A nanobody against a Chloroflexota DUF952 protein

A phenylalanine in a helix, with a tyrosine and a methionine in the loop just beyond it, marks this site on the DUF952 domain-containing protein from a Chloroflexota bacterium. The binder is a 114-residue nanobody. All structures and binding effects here are model predictions, and experiments might show something different.

Target sequence: MVVHTLQTLRYGDLIYHILPRADWKTAKKTGDYRPASLESQGFIHFSRAEQVLQVAENFYSGMKDLLLLTVAVDKLKDEVRYEDLLGEGQFFPHLYGPLNLDAVVAVDQFSLDDTGKFALPQKA

Starting nanobody: QVQLVESGGGLVQAGGSLRLSCAASGSISGIYGMGWYRQAPGKQRELVAAITYPGDTYYADSVKGRFTLSRDNAKNTVYLQMNSLKPEDTAVYYCNVKRGREYWGQGTQVTVSS

This is the structural model for those sequences.
């Protein structure tokens, strides 16, 4: 039996991105978001909801003044691919182009809880 | 297991420069967080500079414009170029790698005399 294709790896309508507040401020001034990975790797790293906290702990520990973007996949102008570039059986959404800001449906403070661990913000 | 080998610390006069190196060896591949922390006597360990998952760099405000972080992916090595050093930069500098687990070097002393 053939294992699932990339098309069967779509997980939901929303994807998430952690960034410093200063980078979001720059993106709002310029009209789109173009982090360094877009130039160096060809895509922007995103997370599925269940991946956000592990990404925060692995890459953003010790950083202050972070935001969490909630992005609607169906509003993106460029392609999202779910890829396992680490080879660990975990597929992450990658946006192959700049983030058009009208796809951002929420911007939340992303901070440590009272135990010193990252916590997801509550959503309405 | 991952081993981190730090080098480049030492004694330098204020205004001088040092370059720290951190080479990661062992069973580590793919994309991972690497960075530098420092701890001065009687102070909490603080993040100085890090390479983030998006391939960007973070610098603490106290070192922006003076310190530059770079990576040689072929050698799994991260460098911290420290320019315009000040006595308040005196600390033990620790290399850190995060990928599912957290790994620390033994630290290298940086001493900046006035």
């Amino acid at each position: 039996m053939v294992v699932h294709t990339l098309q069967t790896l779509r997980y939901g309508d929303l994807i998430y991105h952690i960034l410093p507040r200063a980078d979001w401020k720059t993106a709002k001034k310029t009209g789109d978001y173009r982090p360094a990975s877009l130039e160096s790797q060809g895509f922007i790293h995103f997370s599925r909801a269940e991946q956000v906290l592990q990404v925060a702990e692995n890459f953003y520990s010790g950083m202050k003044d972070l935001l969490l973007l909630t992005v609607a996949v169906d509003k993106l102008k460029d392609e999202v691919r779910y890829e396992d570039l680490l080879g660990e059986g975990q597929f992450f959404p990658h946006l192959y182009g700049p983030l058009n800001l009208d796809a951002v449906v929420a911007v939340d403070q992303f901070s440590l809880d009272d135990t010193g661990k990252f916590a997801l913000p509550q959503k309405a | 297991q991952v081993q981190l080998v730090e080098s480049g610390g030492g004694l330098v006069q204020a205004g001088g420069s040092l370059r720290l190196s951190c080479a990661a060896s062992g069973s580590i591949s793919g994309i991972y967080g690497m960075g530098w922390y420092r701890q001065a006597p009687g102070k909490q360990r603080e993040l100085v500079a890090a390479i983030t998952y998006p391939g960007d760099t973070y610098y603490a405000d106290s070192v922006k414009g003076r310190f530059t972080l770079s990576r040689d992916n072929a050698k799994n090595t991260v460098y911290l170029q420290m320019n315009s050093l000040k006595p308040e930069d005196t600390a033990v500098y620790y290399c850190n790698v995060k990928r599912g687990r957290e790994y620390w070097g033994q630290g290298t002393q940086v001493t900046v005399s006035s």

Numbering runs sequentially along each chain, without an antibody scheme. That phenylalanine is target F59, and at the outset the nanobody meets it with I31 in CDR1 and Y53 in CDR2. Target M63 lies against the nanobody's L47, T52 and Y58, while CDR3 reaches target N58, S61 and E88. Every change is in the nanobody, and each mutant is built on and compared with the reference, the best design so far.

1. R99->S lowers predicted affinity. This CDR3 arginine forms a salt bridge with target E88, and serine has neither the charge nor the reach to replace it. The mutant has no reliably modelled pose, which suggests that the starting interface leans on that ion pair.

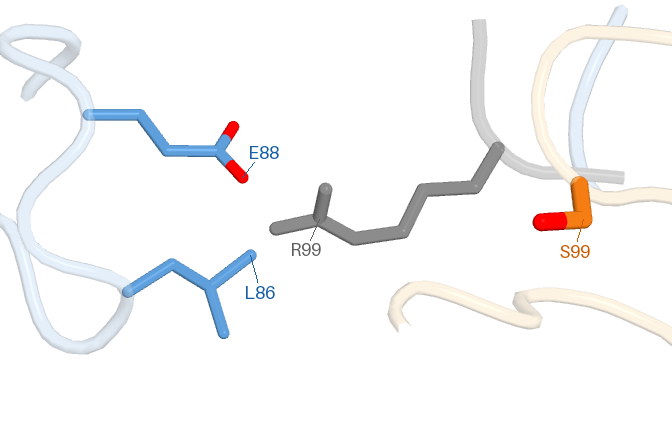
R99->S near target L86 and E88, with the old side chain in gray, the new one in orange and target residues in blue. The close-ups each come from a single predicted structure, whose polar contacts are dashed; some don't hold up in repeat predictions, and the text doesn't count them.

2. With Y53->F, predicted affinity falls. The CDR2 tyrosine rests against target H45 and F59, and although phenylalanine keeps the ring, the placement of the nanobody becomes uncertain. Only the hydroxyl is removed, and it has no evident hydrogen-bond partner on the target, so the contacts leave this unexplained.

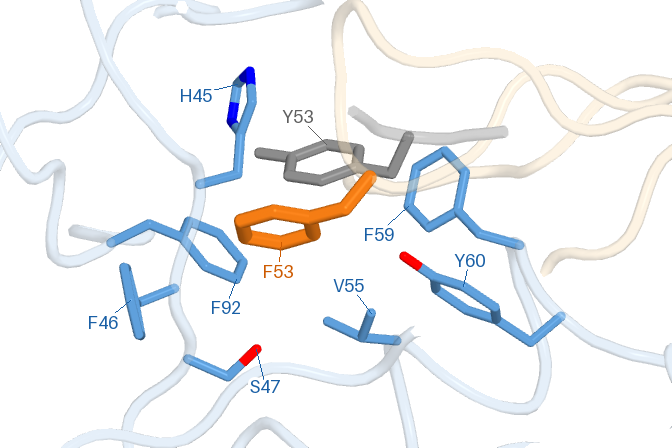
Y53->F among target H45, V55, F59 and Y60.

3. Predicted affinity is lower for P54->K/K98->N. In CDR2, P54 only grazes target S37, Q41 and H45, while K98 in CDR3 lies along target N58 and S61. One change puts a charge in place of a rigid proline and the other shortens a long side chain. No clear pose emerges, and either could be responsible.

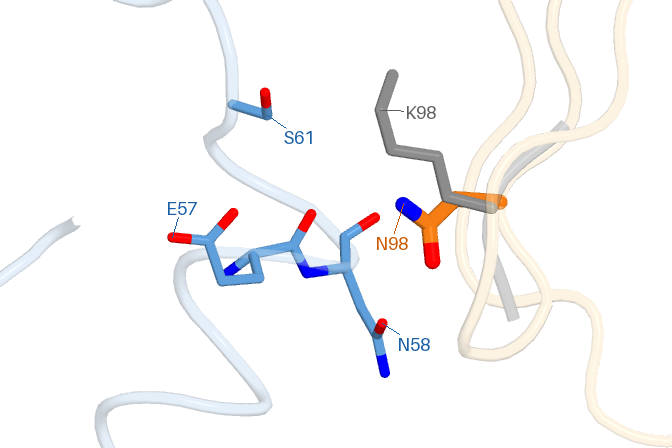
K98->N overlaid on the reference pose, with target E57, N58 and S61.

4. R99->S/G100->N also gives lower predicted affinity, with no dependable pose. The salt bridge to target E88 is again removed, and an amide added where G100 of CDR3 brushes target N58 does not rescue it. The serine is unfavorable alone, so we learn little about the asparagine.

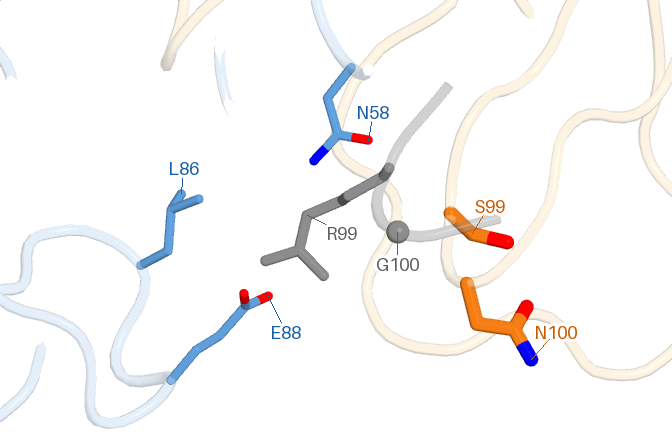
R99->S/G100->N beside target N58, L86 and E88.

5. Predicted affinity falls with Y58->N. The nanobody's Y58, in CDR2, covers target M63, and aromatic rings are good partners for a methionine side chain. A small polar amide probably cannot supply that surface, though the mutant's pose is too uncertain to inspect.

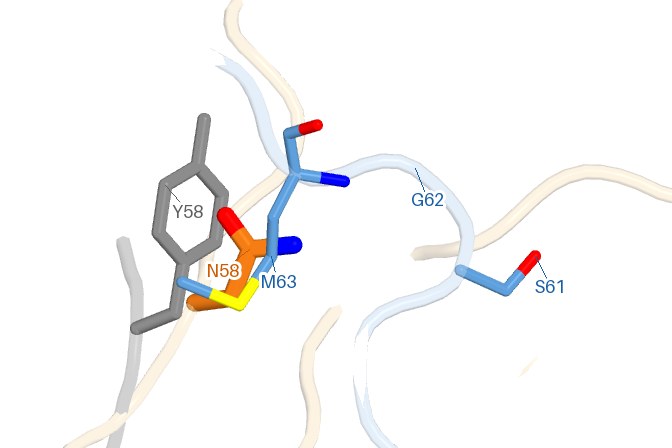
Y58->N next to target S61, G62 and M63.

6. For R99->Y, predicted affinity is lower and the docking is unresolved. Tyrosine is large and can donate a hydrogen bond, but it cannot form a salt bridge with target E88. Taken with the serine, this suggests that charge matters more than bulk here in the starting pose.

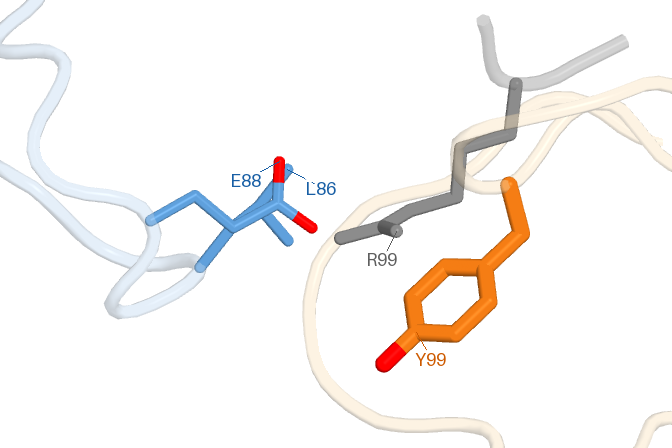
R99->Y with target L86 and E88.

7. Y53->K brings a fall in predicted affinity. A flexible, charged chain replaces the ring lying against target H45 and F59, and no convincing pose results. Lysine is plausibly a poor match for these aromatic neighbors, but phenylalanine also loses ground, so a ring is not the whole requirement.

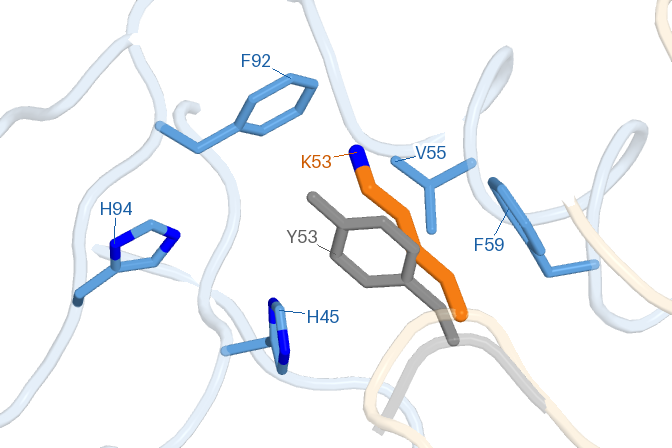
Y53->K among target H45, V55, F59, F92 and H94.

8. With T52->N, predicted affinity rises sharply. The CDR2 threonine touches target Y60 and M63, whereas the asparagine lies against target F59 and hydrogen-bonds to its backbone. The whole nanobody shifts: in CDR1, I31 leaves target F59 and L86, while Y32 settles against target N58 and F59 and hydrogen-bonds to E88. The longer amide seems to reach a main-chain anchor that threonine misses, and the gain probably reflects the new seating as well as that bond. This mutant becomes the reference.

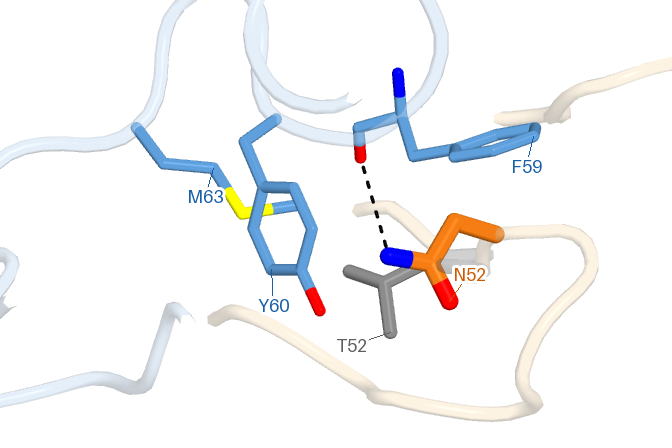
T52->N beside target F59, Y60 and M63.

9. Predicted affinity is much lower for N52->R/Y53->G, which has no trustworthy pose. Arginine is probably too long to reproduce the bond from N52 to the target F59 backbone. Y53, whose own backbone now bonds to target Q41, loses the ring that meets target H45, F59 and L86. The two effects cannot be separated.

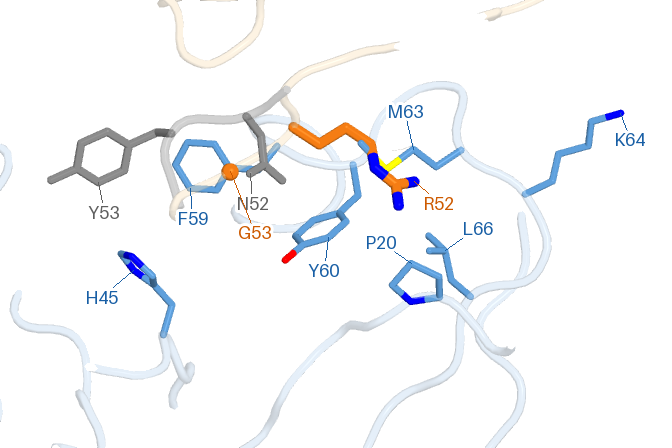
N52->R/Y53->G overlaid on the reference pose, with target H45, F59, Y60 and M63.

10. Y32->D/Y53->F sends predicted affinity steeply down. Aspartate removes the CDR1 ring from target N58 and F59 and puts a negative charge where a hydrogen bond to target E88 was. Repulsion is a reasonable guess, but the pose is undetermined, and Y53->F was already unfavorable in the starting design.

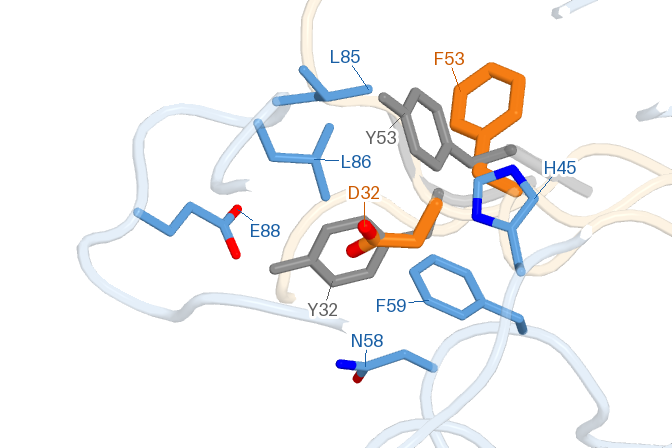
Y32->D/Y53->F overlaid on the reference pose, with target H45, N58, F59, L86 and E88.

11. For Y58->F/K98->N, predicted affinity falls a long way. In this reference, the nanobody's Y58 covers target M63 and hydrogen-bonds to the backbone of K64, which a phenylalanine side chain cannot do. K98 only skims target E57, N58 and S61. The missing hydroxyl is a tempting explanation, but with both changes present and no settled pose it remains unproven.

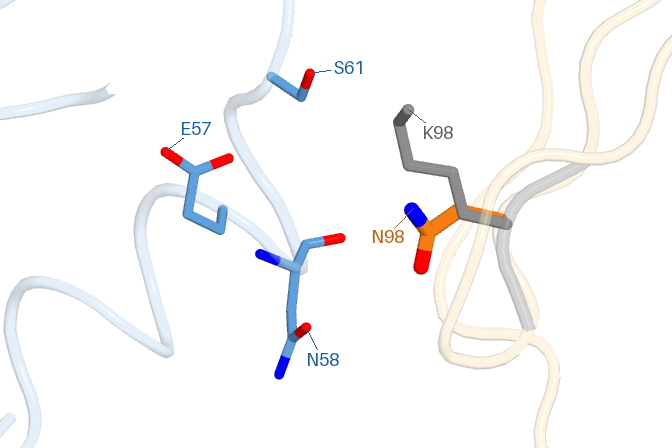
K98->N overlaid on the reference pose, near target E57, N58 and S61.

12. Y58->P leaves predicted affinity far lower. Proline offers neither the aromatic face for target M63 nor the hydroxyl for the K64 backbone, and it may also distort the nanobody's own main chain. The complex cannot be modelled with any assurance.

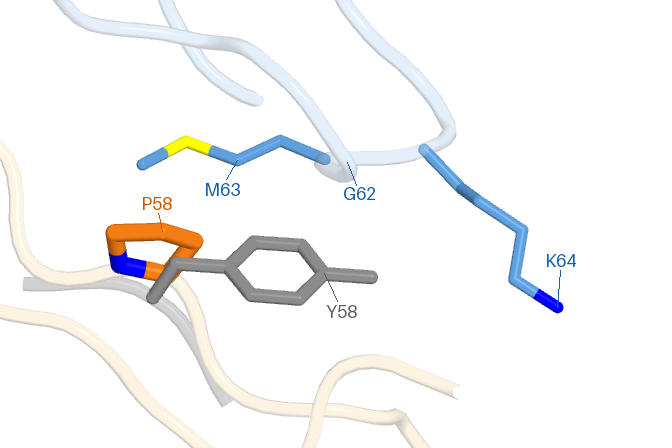
Y58->P overlaid on the reference pose, with target G62, M63 and K64.

13. Predicted affinity is higher with P54->F. In the reference, this CDR2 proline sits against target H45 and F59. Phenylalanine keeps both and extends to target V55 and Y60, apparently filling a largely aromatic, nonpolar recess that proline only partly occupies. The change is carried forward into the new reference.

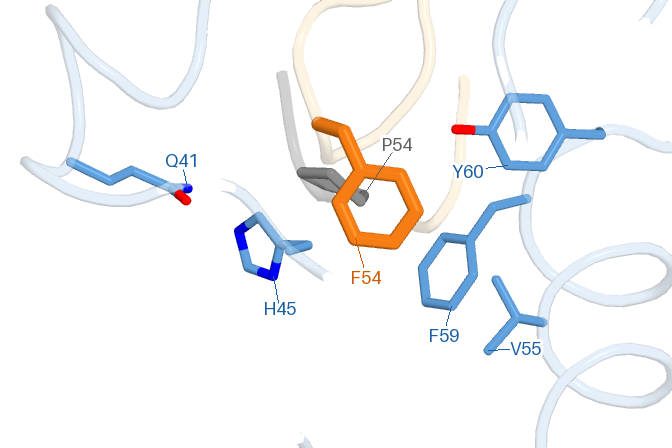
P54->F among target Q41, H45, V55, F59 and Y60.

14. F54->D causes a large fall in predicted affinity. Aspartate hydrogen-bonds to target H17 and Y60 and touches P35, but gives up H45, V55 and F59. The nanobody moves, so that N52 loses its bond to the target F59 backbone, Y32 leaves target N58 and L47 leaves target G62. New contacts arise, including K98 with target F59 and R99 with target L86, but they and the polar bonds seem a poor trade for a buried ring and the earlier seating.

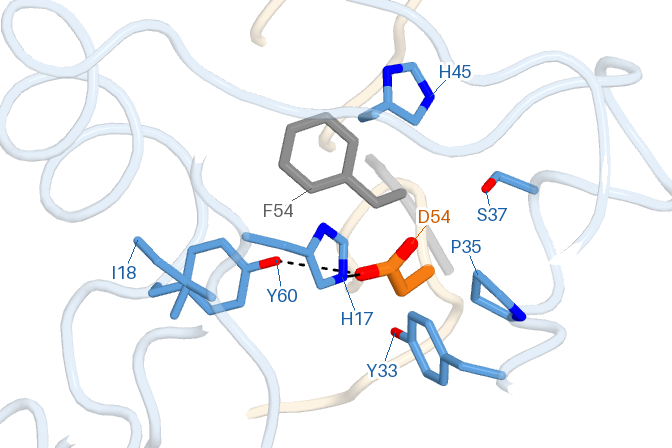
F54->D with target H17, P35, H45 and Y60.

15. With Y53->V, predicted affinity is lower. Tyrosine and valine both touch target F59, so no partner is lost. The smaller side chain may cover that ring less fully, though the contacts alone do not account for the difference.

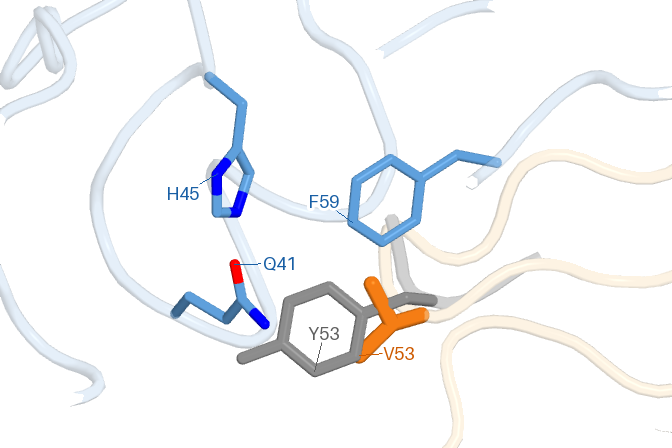
Y53->V near target Q41, H45 and F59.

16. Predicted affinity drops heavily for Y58->E, and no stable placement is found. The tyrosine lies across target M63 and K64. Glutamate might in principle pair with that lysine, but it offers little to the methionine. As with asparagine and proline, losing the ring is the likely cost.

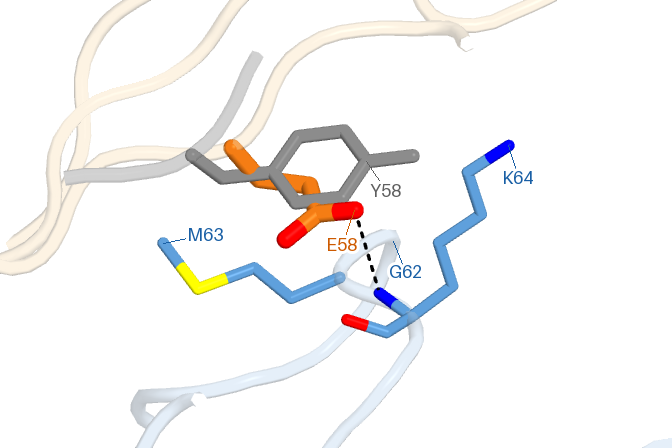
Y58->E beside target G62, M63 and K64.

17. G55->W lowers predicted affinity. This CDR2 glycine makes only glancing contact with target A36, and tryptophan, for all its size, merely brushes A36, S40 and Q41. The indole gains little burial, and the loop may prefer the backbone freedom of glycine.

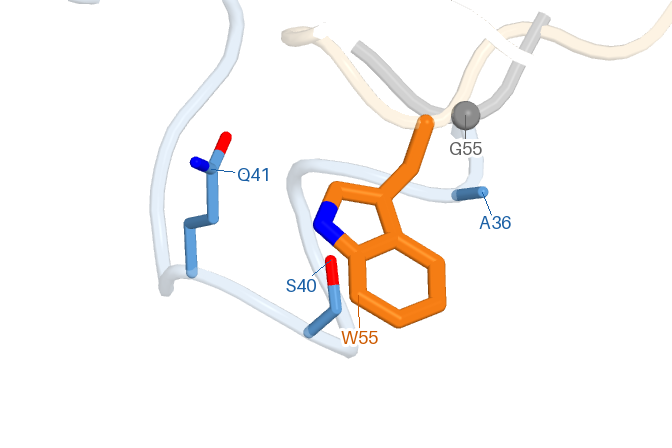
G55->W near target A36, S40 and Q41.

18. G33->Q/K98->R gives much higher predicted affinity. G33 in CDR1 has no steady contact with the target, whereas glutamine hydrogen-bonds to the backbone of target S61 and lies against M63. In this reference K98 bonds to the backbone of target E57, and arginine keeps that bond while trading contact with target N58 for S61. The glutamine adds the more obvious interactions, but neither change is tested alone, so the credit belongs to the pair. Both are kept.

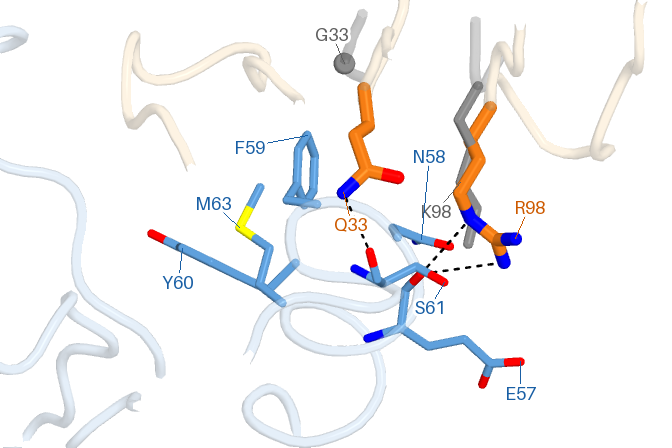
G33->Q/K98->R along target E57, N58, F59, Y60, S61 and M63.

The best design overall carries G33->Q/T52->N/P54->F/K98->R. Its predicted affinity is far higher than that of the starting nanobody, and its interface is modelled with confidence.

Final nanobody: QVQLVESGGGLVQAGGSLRLSCAASGSISGIYQMGWYRQAPGKQRELVAAINYFGDTYYADSVKGRFTLSRDNAKNTVYLQMNSLKPEDTAVYYCNVRRGREYWGQGTQVTVSS

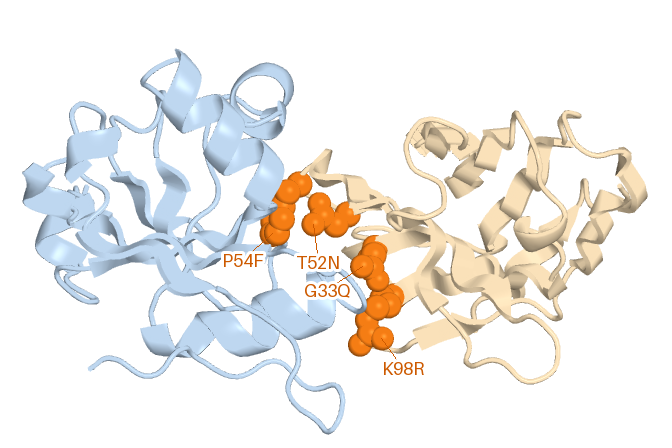
The final complex, with the target in pale blue, the nanobody in pale orange and the side chains that differ from the start as orange spheres.

The predictions favor a binder that surrounds target F59 with rings. Nanobody F54 fills the recess between target H45, V55, F59 and Y60, Y53 meets F59 and L86, and Y32 covers N58 and F59 while bonding to E88. Beyond these, the nanobody's Y58 lies over target M63 and K64, with framework L47 against G62 and M63. Tyrosine is preferred to every substitute tried at nanobody positions 53 and 58.

They also favor polar side chains long enough to reach the target's exposed backbone: N52 to F59 and, as a pair, Q33 to S61 and R98 to E57. The salt bridge from R99 to target E88 appears to matter in the starting pose, but it is not among the final design's main contacts.

What to avoid, by the same predictions, is an acid at nanobody position 54 or 58, and probably at 32, a small or charged replacement for Y53 or Y58, and tryptophan at 55. Like charges remain close where nanobody D56, which hydrogen-bonds to target Y60, approaches target D23, and where nanobody D61 approaches target D65. Whether relieving them would help is untested.